Student: How does a binder grip a surface where greasy side chains lie among charged ones, so that covering a nonpolar patch risks burying an unpaired charge? My target is a reverse transcriptase-like protein from Brevibacillus gelatini.

Target sequence: MLHKAYFDASYNWSNGTATLAYVIYNPKKKAIDKEIFITTTDDSNHAEWIALARLLRKLKELGIKNVIICGDNRNVIDIANGRGKGERNVSKRKIIEEYIPHFKNITFKWVARNENNEADRLSKNKKVKGVKNKIVKDTYITIPKMFDFNFKYREKKKKVIAK

Starting minibinder: QDRFAALIEAMVAVFEEFATGGMSPEEIGRRFAEILAGGPPLSPEDAVEVLREAREVLRDDPDLFMQFEIHFSFLLEERRQ

Predicted starting complex, target first:
Amino acid sequence: MLHKAYFDASYNWSNGTATLAYVIYNPKKKAIDKEIFITTTDDSNHAEWIALARLLRKLKELGIKNVIICGDNRNVIDIANGRGKGERNVSKRKIIEEYIPHFKNITFKWVARNENNEADRLSKNKKVKGVKNKIVKDTYITIPKMFDFNFKYREKKKKVIAK
Amino acid sequence: QDRFAALIEAMVAVFEEFATGGMSPEEIGRRFAEILAGGPPLSPEDAVEVLREAREVLRDDPDLFMQFEIHFSFLLEERRQ
Repeated sequence: MLHKAYFDASYNWSNGTATLAYVIYNPKKKAIDKEIFITTTDDSNHAEWIALARLLRKLKELGIKNVIICGDNRNVIDIANGRGKGERNVSKRKIIEEYIPHFKNITFKWVARNENNEADRLSKNKKVKGVKNKIVKDTYITIPKMFDFNFKYREKKKKVIAK
Repeated sequence: QDRFAALIEAMVAVFEEFATGGMSPEEIGRRFAEILAGGPPLSPEDAVEVLREAREVLRDDPDLFMQFEIHFSFLLEERRQ
């Protein structure tokens, strides 16, 4: 029984906020879950990675073993499929490696933006009133004052690098 | 400013062990859970401050901060249920 899921994110470079979204369809093509999350992150690619991680966690929670996961960010999809070289791409793929063993059949598929409509539309809604849509889930991160970070921590701390 | 330094250092050490091949990806979440269980409960405000301090500590490695944020946030959300 094959499920299909879509994810997307919208990123606001001026304050670092991101709206993450995913939609899960059952084998009869009925939406069984739609979720919106608001968080902060460093760039639009990180936002997409967090949306993908949240989708994978939800699929695991639902016990879904056979799924096609669709997104419109080619870089994220290629890295999820094990394509792409370099330490940074390997580090990003490690984010999802925890979830891969849960699935019997999992595929990451690139789709054009116009084929990602529902996830894209949800990612552009920062707040859903709960009339017809799923609950907007806040992360623990209210919008932090990213520009208020005390740089003295950097001067006191050694750089922490994965070795 | 340093309220959570020991917590963050312990959690960052989990990633260092993972990066050197001493830990499977599945173990990161379990190790974070053990670290939180060994300390006092975190209020929502405390969780925000942990993330702020961790972002500063990991400012030169934003991919590692993204992994920290994902695992930390997921664990706290599970405990709220």

Tutor: It has to match both shape and charge, here mainly with its fourth helix. All structures and binding effects we discuss are computed estimates, untested by experiment.

Student: Each candidate mutates the baseline, the best binder so far. What about valine in place of Glu56, in helix 3?

Tutor: Predicted binding is weaker, and the model cannot place the binder reliably. Glu56 has no steady target contact, so the interface offers no clear explanation.

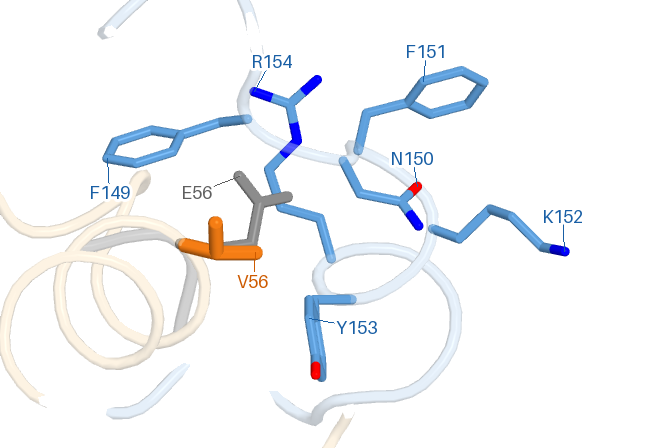
Valine in place of Glu56, overlaid on the earlier pose near target Phe151 and Arg154, with the old side chain gray, the new orange and target residues blue. Here and below, any dashes link polar atoms that lie close in one sampled model; the text counts only contacts that most of the models share.

Student: And methionine in place of Leu51, in the same helix?

Tutor: That is a large predicted loss, with an uncertain pose. Leu51 rests against target Ile141, and a longer, more flexible chain may fit there poorly.

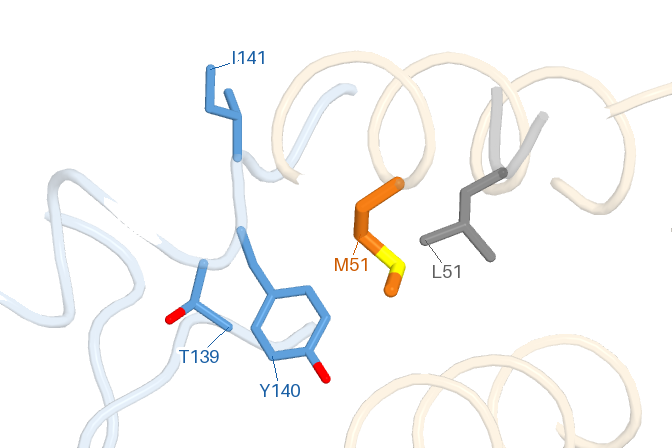
Methionine in place of Leu51, near target Tyr140 and Ile141.

Student: Tyrosine in place of Glu69, in helix 4?

Tutor: Predicted binding is much stronger, making this the baseline. Tyrosine keeps glutamate's hydrogen bond to target Thr39 and, as the pose shifts, trades contact with target Ile141 for Ile50 and Ile143. An uncharged ring with a polar tip plausibly suits these greasy neighbors better than a carboxylate.

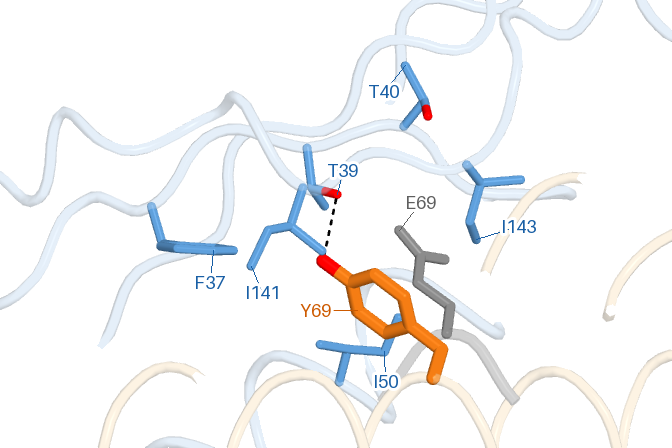
Tyrosine in place of Glu69, among target Thr39, Ile50, Ile141 and Ile143.

Student: Tyrosine in place of Phe18, alanine in place of Pro25 and isoleucine in place of Tyr69?

Tutor: Together they are predicted to be deleterious. Ile69 cannot hydrogen-bond to target Thr39, Ala25 loses target Glu97, and Tyr18 only grazes target Lys94. The pose also moves, and blame cannot be assigned.

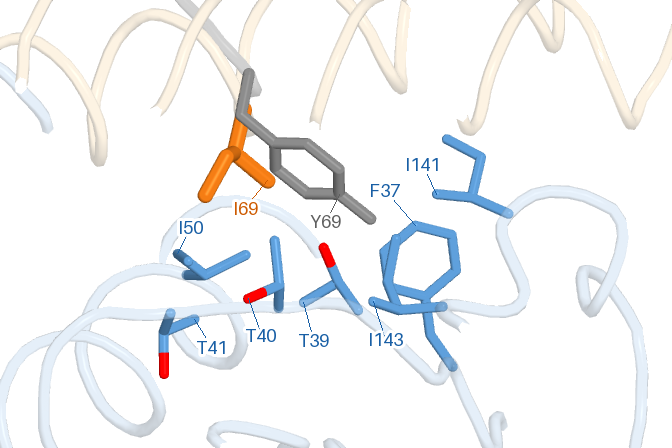
Isoleucine in place of Tyr69, near target Thr39 and Ile50.

Student: Histidine in place of Asp63, in helix 4?

Tutor: Predicted affinity is far lower, with no dependable pose. Aspartate hydrogen-bonds to target His46, pairs with Arg88 and lies against Lys92. Such basic surroundings probably favor a small acid.

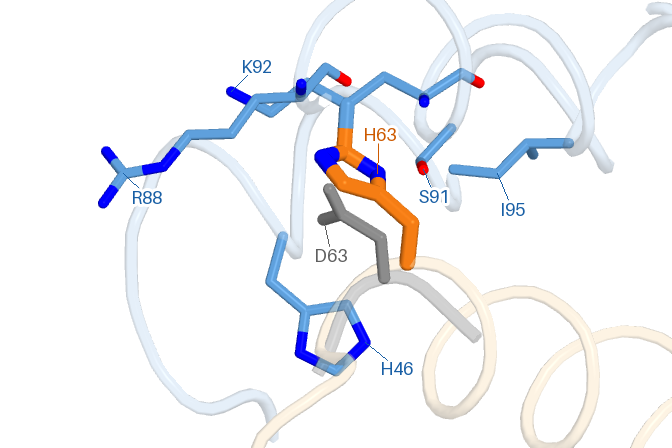
Histidine in place of Asp63, near target His46, Arg88 and Lys92.

Student: Alanine in place of Pro44, with methionine in place of Phe65?

Tutor: The pair is predicted to be very damaging. Pro44 sits against target Tyr140 and Phe65 against target Ile143. In the shifted pose, alanine hardly reaches its partner and methionine has none, so either could matter.

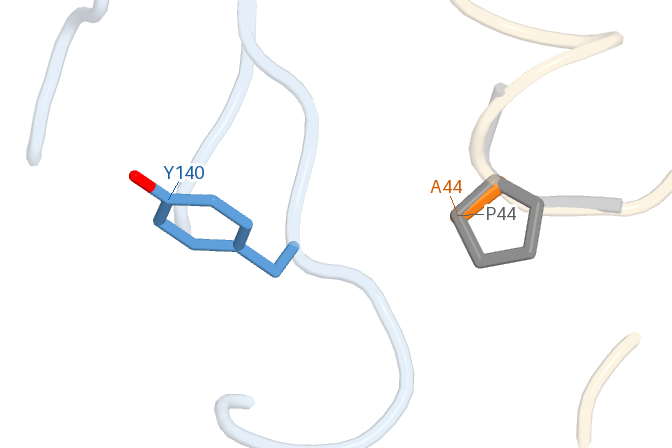
Alanine in place of Pro44 beside target Tyr140, with the old binder overlaid on the new pose.

Student: Methionine in place of Phe18 and glutamine in place of Glu77?

Tutor: Predicted binding is much weaker, and the binder's placement is doubtful. Phe18 leans on target Lys94, while Glu77 forms salt bridges with target Arg54 and Arg57. Neutral glutamine cannot supply that charge, though neither mutation is isolated.

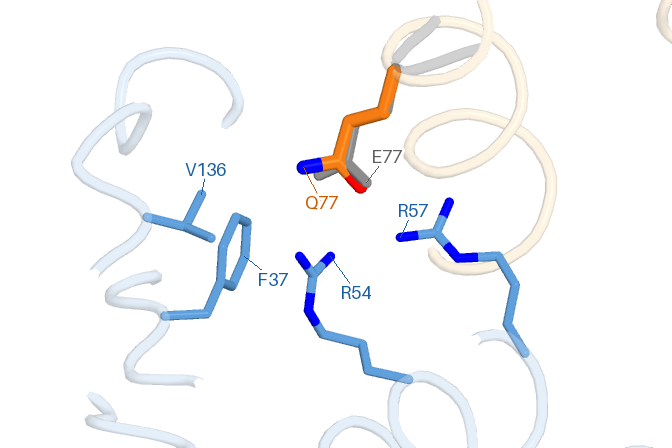
Glutamine in place of Glu77, overlaid on the earlier pose near target Arg54 and Arg57.

Student: Methionine in place of Ala19, glutamate in place of Pro44 and lysine in place of Glu77?

Tutor: A large predicted loss follows, without a trustworthy pose. Lysine would face the target's arginines with a like charge. Replacing the proline against target Tyr140, or enlarging the alanine near target Lys94, may contribute.

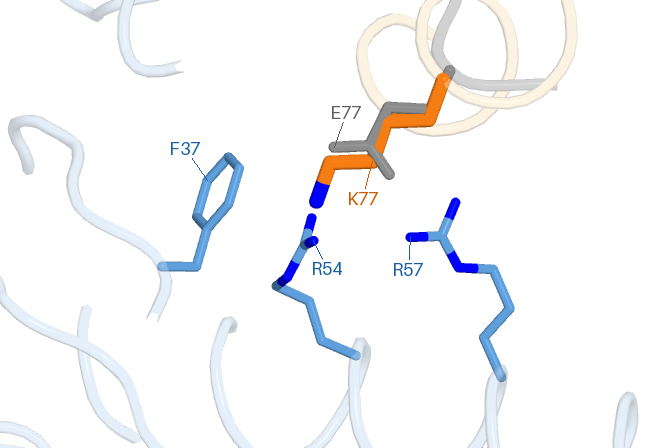
Lysine in place of Glu77, overlaid on the earlier pose near target Arg54 and Arg57.

Student: Isoleucine in place of Glu26, in helix 2?

Tutor: This is predicted to be neutral, so the baseline stands. Glutamate skims target Glu98 and Pro101, whereas isoleucine settles against Pro101. An added nonpolar contact need not pay.

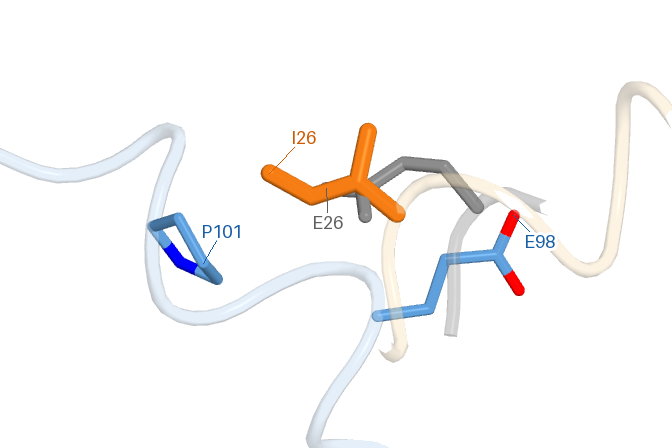
Isoleucine in place of Glu26, near target Glu98 and Pro101.

Student: Tyrosine in place of Phe18, with isoleucine in place of Arg59?

Tutor: Predicted affinity is higher, and both mutations carry forward. Tyr18, in helix 1, keeps the contact with target Lys94 and adds a hydrogen bond to Glu97. Loop residue 59 only brushes the target either way, but removing a positive charge near its lysine-rich tail may help. The gain comes despite binder Asp63 losing its salt bridge to target Arg88.

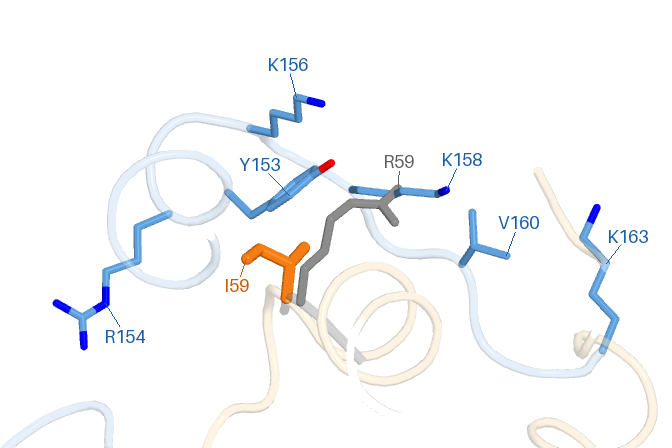
Isoleucine in place of Arg59, near target Tyr153 and Arg154.

Student: Leucine in place of Met66, threonine in place of Ser73 and arginine in place of Gln81?

Tutor: The trio brings a large predicted gain and becomes the baseline. Leu66 keeps methionine's contacts with target His46, Trp49, Ile50 and Ile95, perhaps with less flexibility to give up. Residue 73 moves from target Ile141 to Tyr140, and the previously unengaged end of the binder pairs Arg81 with target Glu61. The pose shifts too, so the credit cannot be divided.

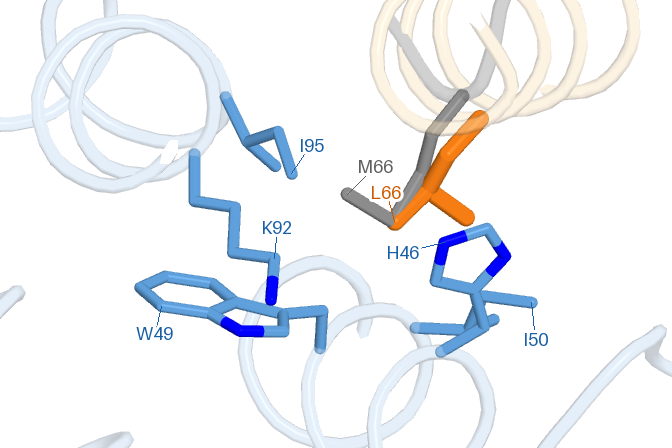
Leucine in place of Met66, among target His46, Trp49, Ile50 and Ile95.

Student: Tryptophan in place of Tyr18 and leucine in place of Phe74?

Tutor: These are predicted to be deleterious. Tryptophan still touches target Lys94 and Glu97 but lacks the hydrogen bond. Phe74 spans target Ala53, Arg54, Arg57 and Tyr99, whereas the smaller leucine retains only Arg57.

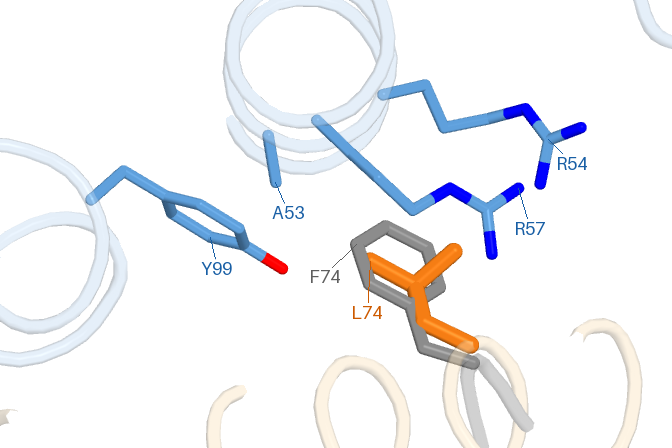
Leucine in place of Phe74, near target Ala53, Arg54, Arg57 and Tyr99.

Student: Phenylalanine in place of Glu77?

Tutor: Predicted affinity falls sharply, and no convincing pose emerges. This lone mutation removes the acid that pairs with target Arg54 and Arg57. Those salt bridges seem to outweigh any repulsion from nearby target Asp138.

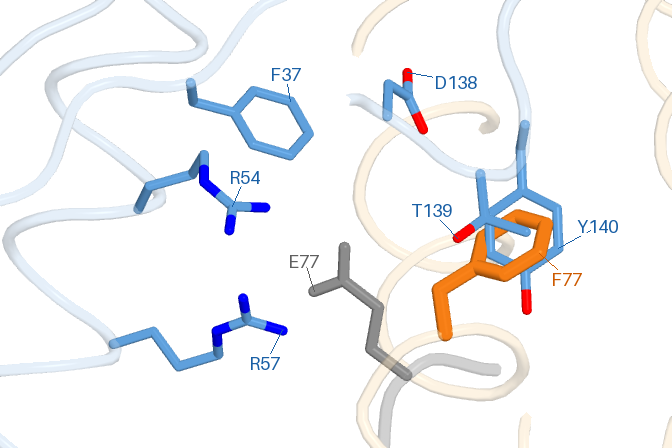
Phenylalanine in place of Glu77, overlaid on the earlier pose near target Arg54, Arg57 and Asp138.

Student: Arginine in place of Glu16, with phenylalanine in place of Tyr18?

Tutor: Predicted binding is weaker. Phenylalanine stays against target Lys94 but has no hydroxyl for Glu97. Arginine loses glutamate's faint contact with target Lys158 and Lys159, possibly through repulsion.

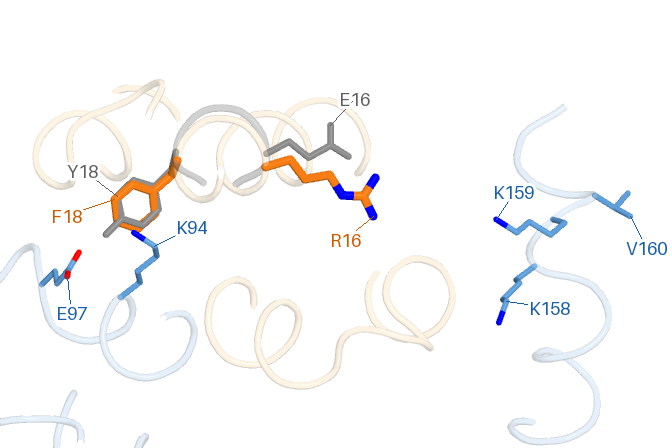
Phenylalanine in place of Tyr18 and arginine in place of Glu16, near target Lys94, Glu97, Lys158 and Lys159.

Student: Phenylalanine in place of Thr73?

Tutor: It is predicted to be highly damaging. The ring reaches target Arg54 and Asp138 as well as Tyr140, but the pose shifts and binder Asp2 loses its salt bridge to target Arg154. The extra bulk may push the binder out of register.

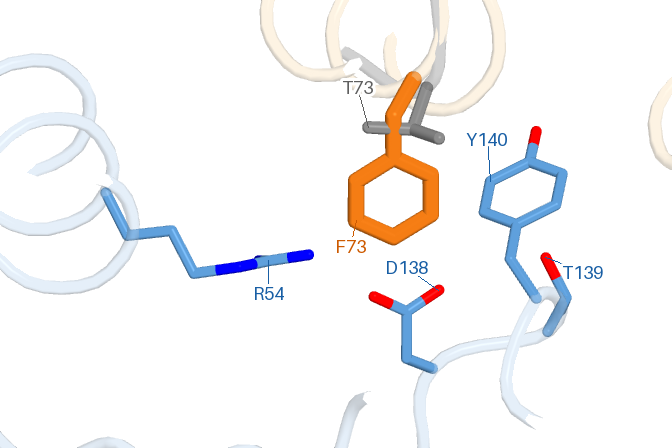
Phenylalanine in place of Thr73, near target Arg54, Asp138 and Tyr140.

Student: Alanine in place of Val57, leucine in place of Gln67 and histidine in place of Tyr69?

Tutor: Predicted affinity is much lower, and the binder repositions. Leu67 touches target Lys94 and Ile95 but forfeits glutamine's hydrogen bonds to Ser91. His69 meets target Ile141, giving up Ile50 and the hydrogen bond that tyrosine now makes to Asp138. Ala57 loses only a glancing contact with target Arg154.

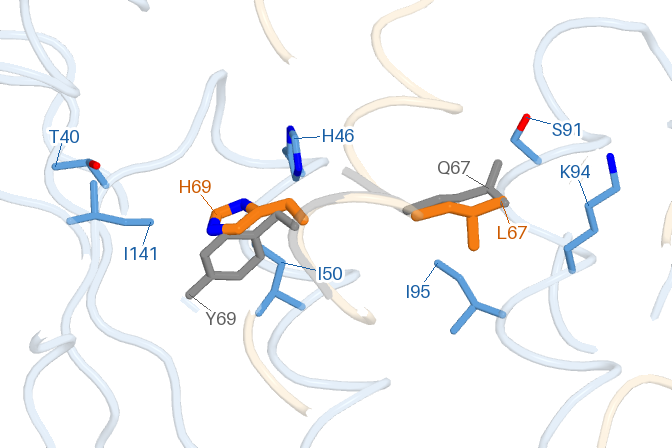
Histidine in place of Tyr69 and leucine in place of Gln67, near target Ile50, Ser91, Ile95 and Ile141.

Student: Glycine in place of Asp2, leucine in place of Arg79 and glutamine in place of Arg80?

Tutor: The result is a large predicted loss. Glycine cannot pair with target Arg154. Both arginines have little target contact, and although Gln80 finds target Phe149, the altered pose pulls binder Ala47 and Val48 off target Tyr140.

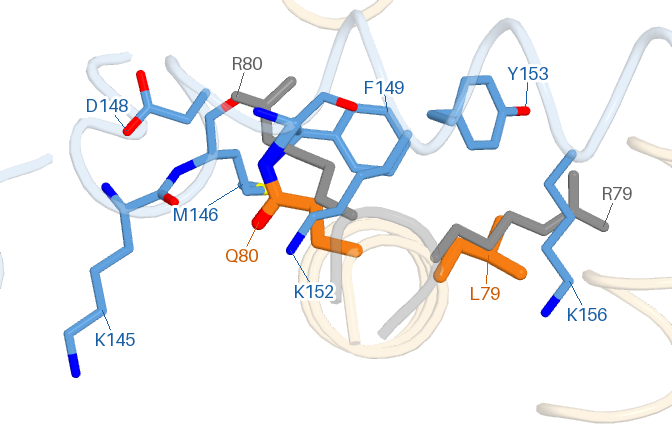
Glutamine in place of Arg80 and leucine in place of Arg79, near target Phe149 and Tyr153, with the old binder overlaid on the new pose.

Student: Alanine in place of Thr73?

Tutor: Predicted binding is far weaker. Alanine contacts target Ile141 instead of Tyr140, and the shifted binder loses other contacts with Tyr140 and Arg154. Since phenylalanine also fares badly, threonine's intermediate size or its hydroxyl may matter.

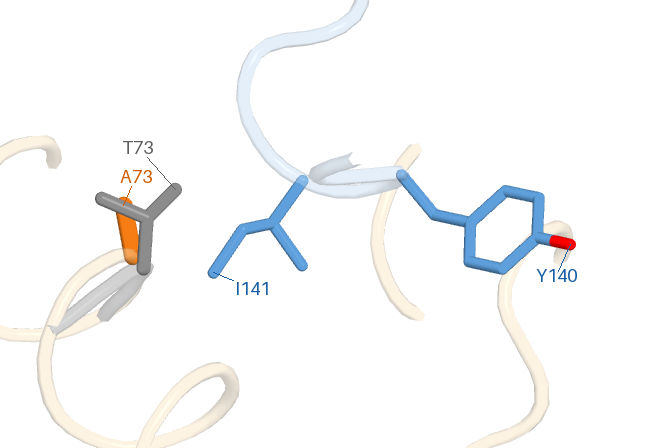
Alanine in place of Thr73, near target Tyr140 and Ile141.

Student: Which design comes out best?

Tutor: The one carrying Tyr18, Ile59, Leu66, Tyr69, Thr73 and Arg81. Its interface is confidently modeled, and its predicted binding is much stronger than at the start.

Final sequence: QDRFAALIEAMVAVFEEYATGGMSPEEIGRRFAEILAGGPPLSPEDAVEVLREAREVLIDDPDLFLQFYIHFTFLLEERRR

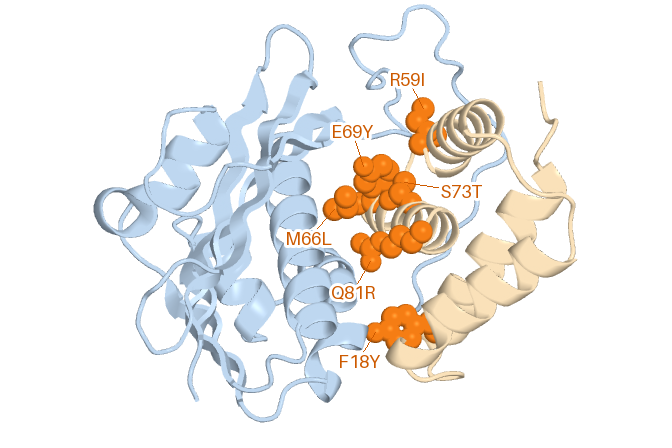
The final complex, with the target pale blue, the binder pale orange and side chains that differ from the start as orange spheres.

Student: So what does this target want?

Tutor: The predictions favor a nonpolar face on helix 4, with binder Leu66, Ile70 and Phe74 covering the patch around target Trp49, Ile50 and Ala53. They favor acids at binder positions 63 and 77, facing target His46 and the Arg54 and Arg57 pair. Tyrosine at 69 combines packing with a hydrogen bond, while threonine suits 73 and leucine suits 51. Binder Tyr18, Gln67 and Arg81 have polar partners in target Glu97, Ser91 and Glu61, though their support comes only from combined mutations. Avoid removing those acids, making position 73 bulky or tiny, or assuming that more contact means stronger predicted binding.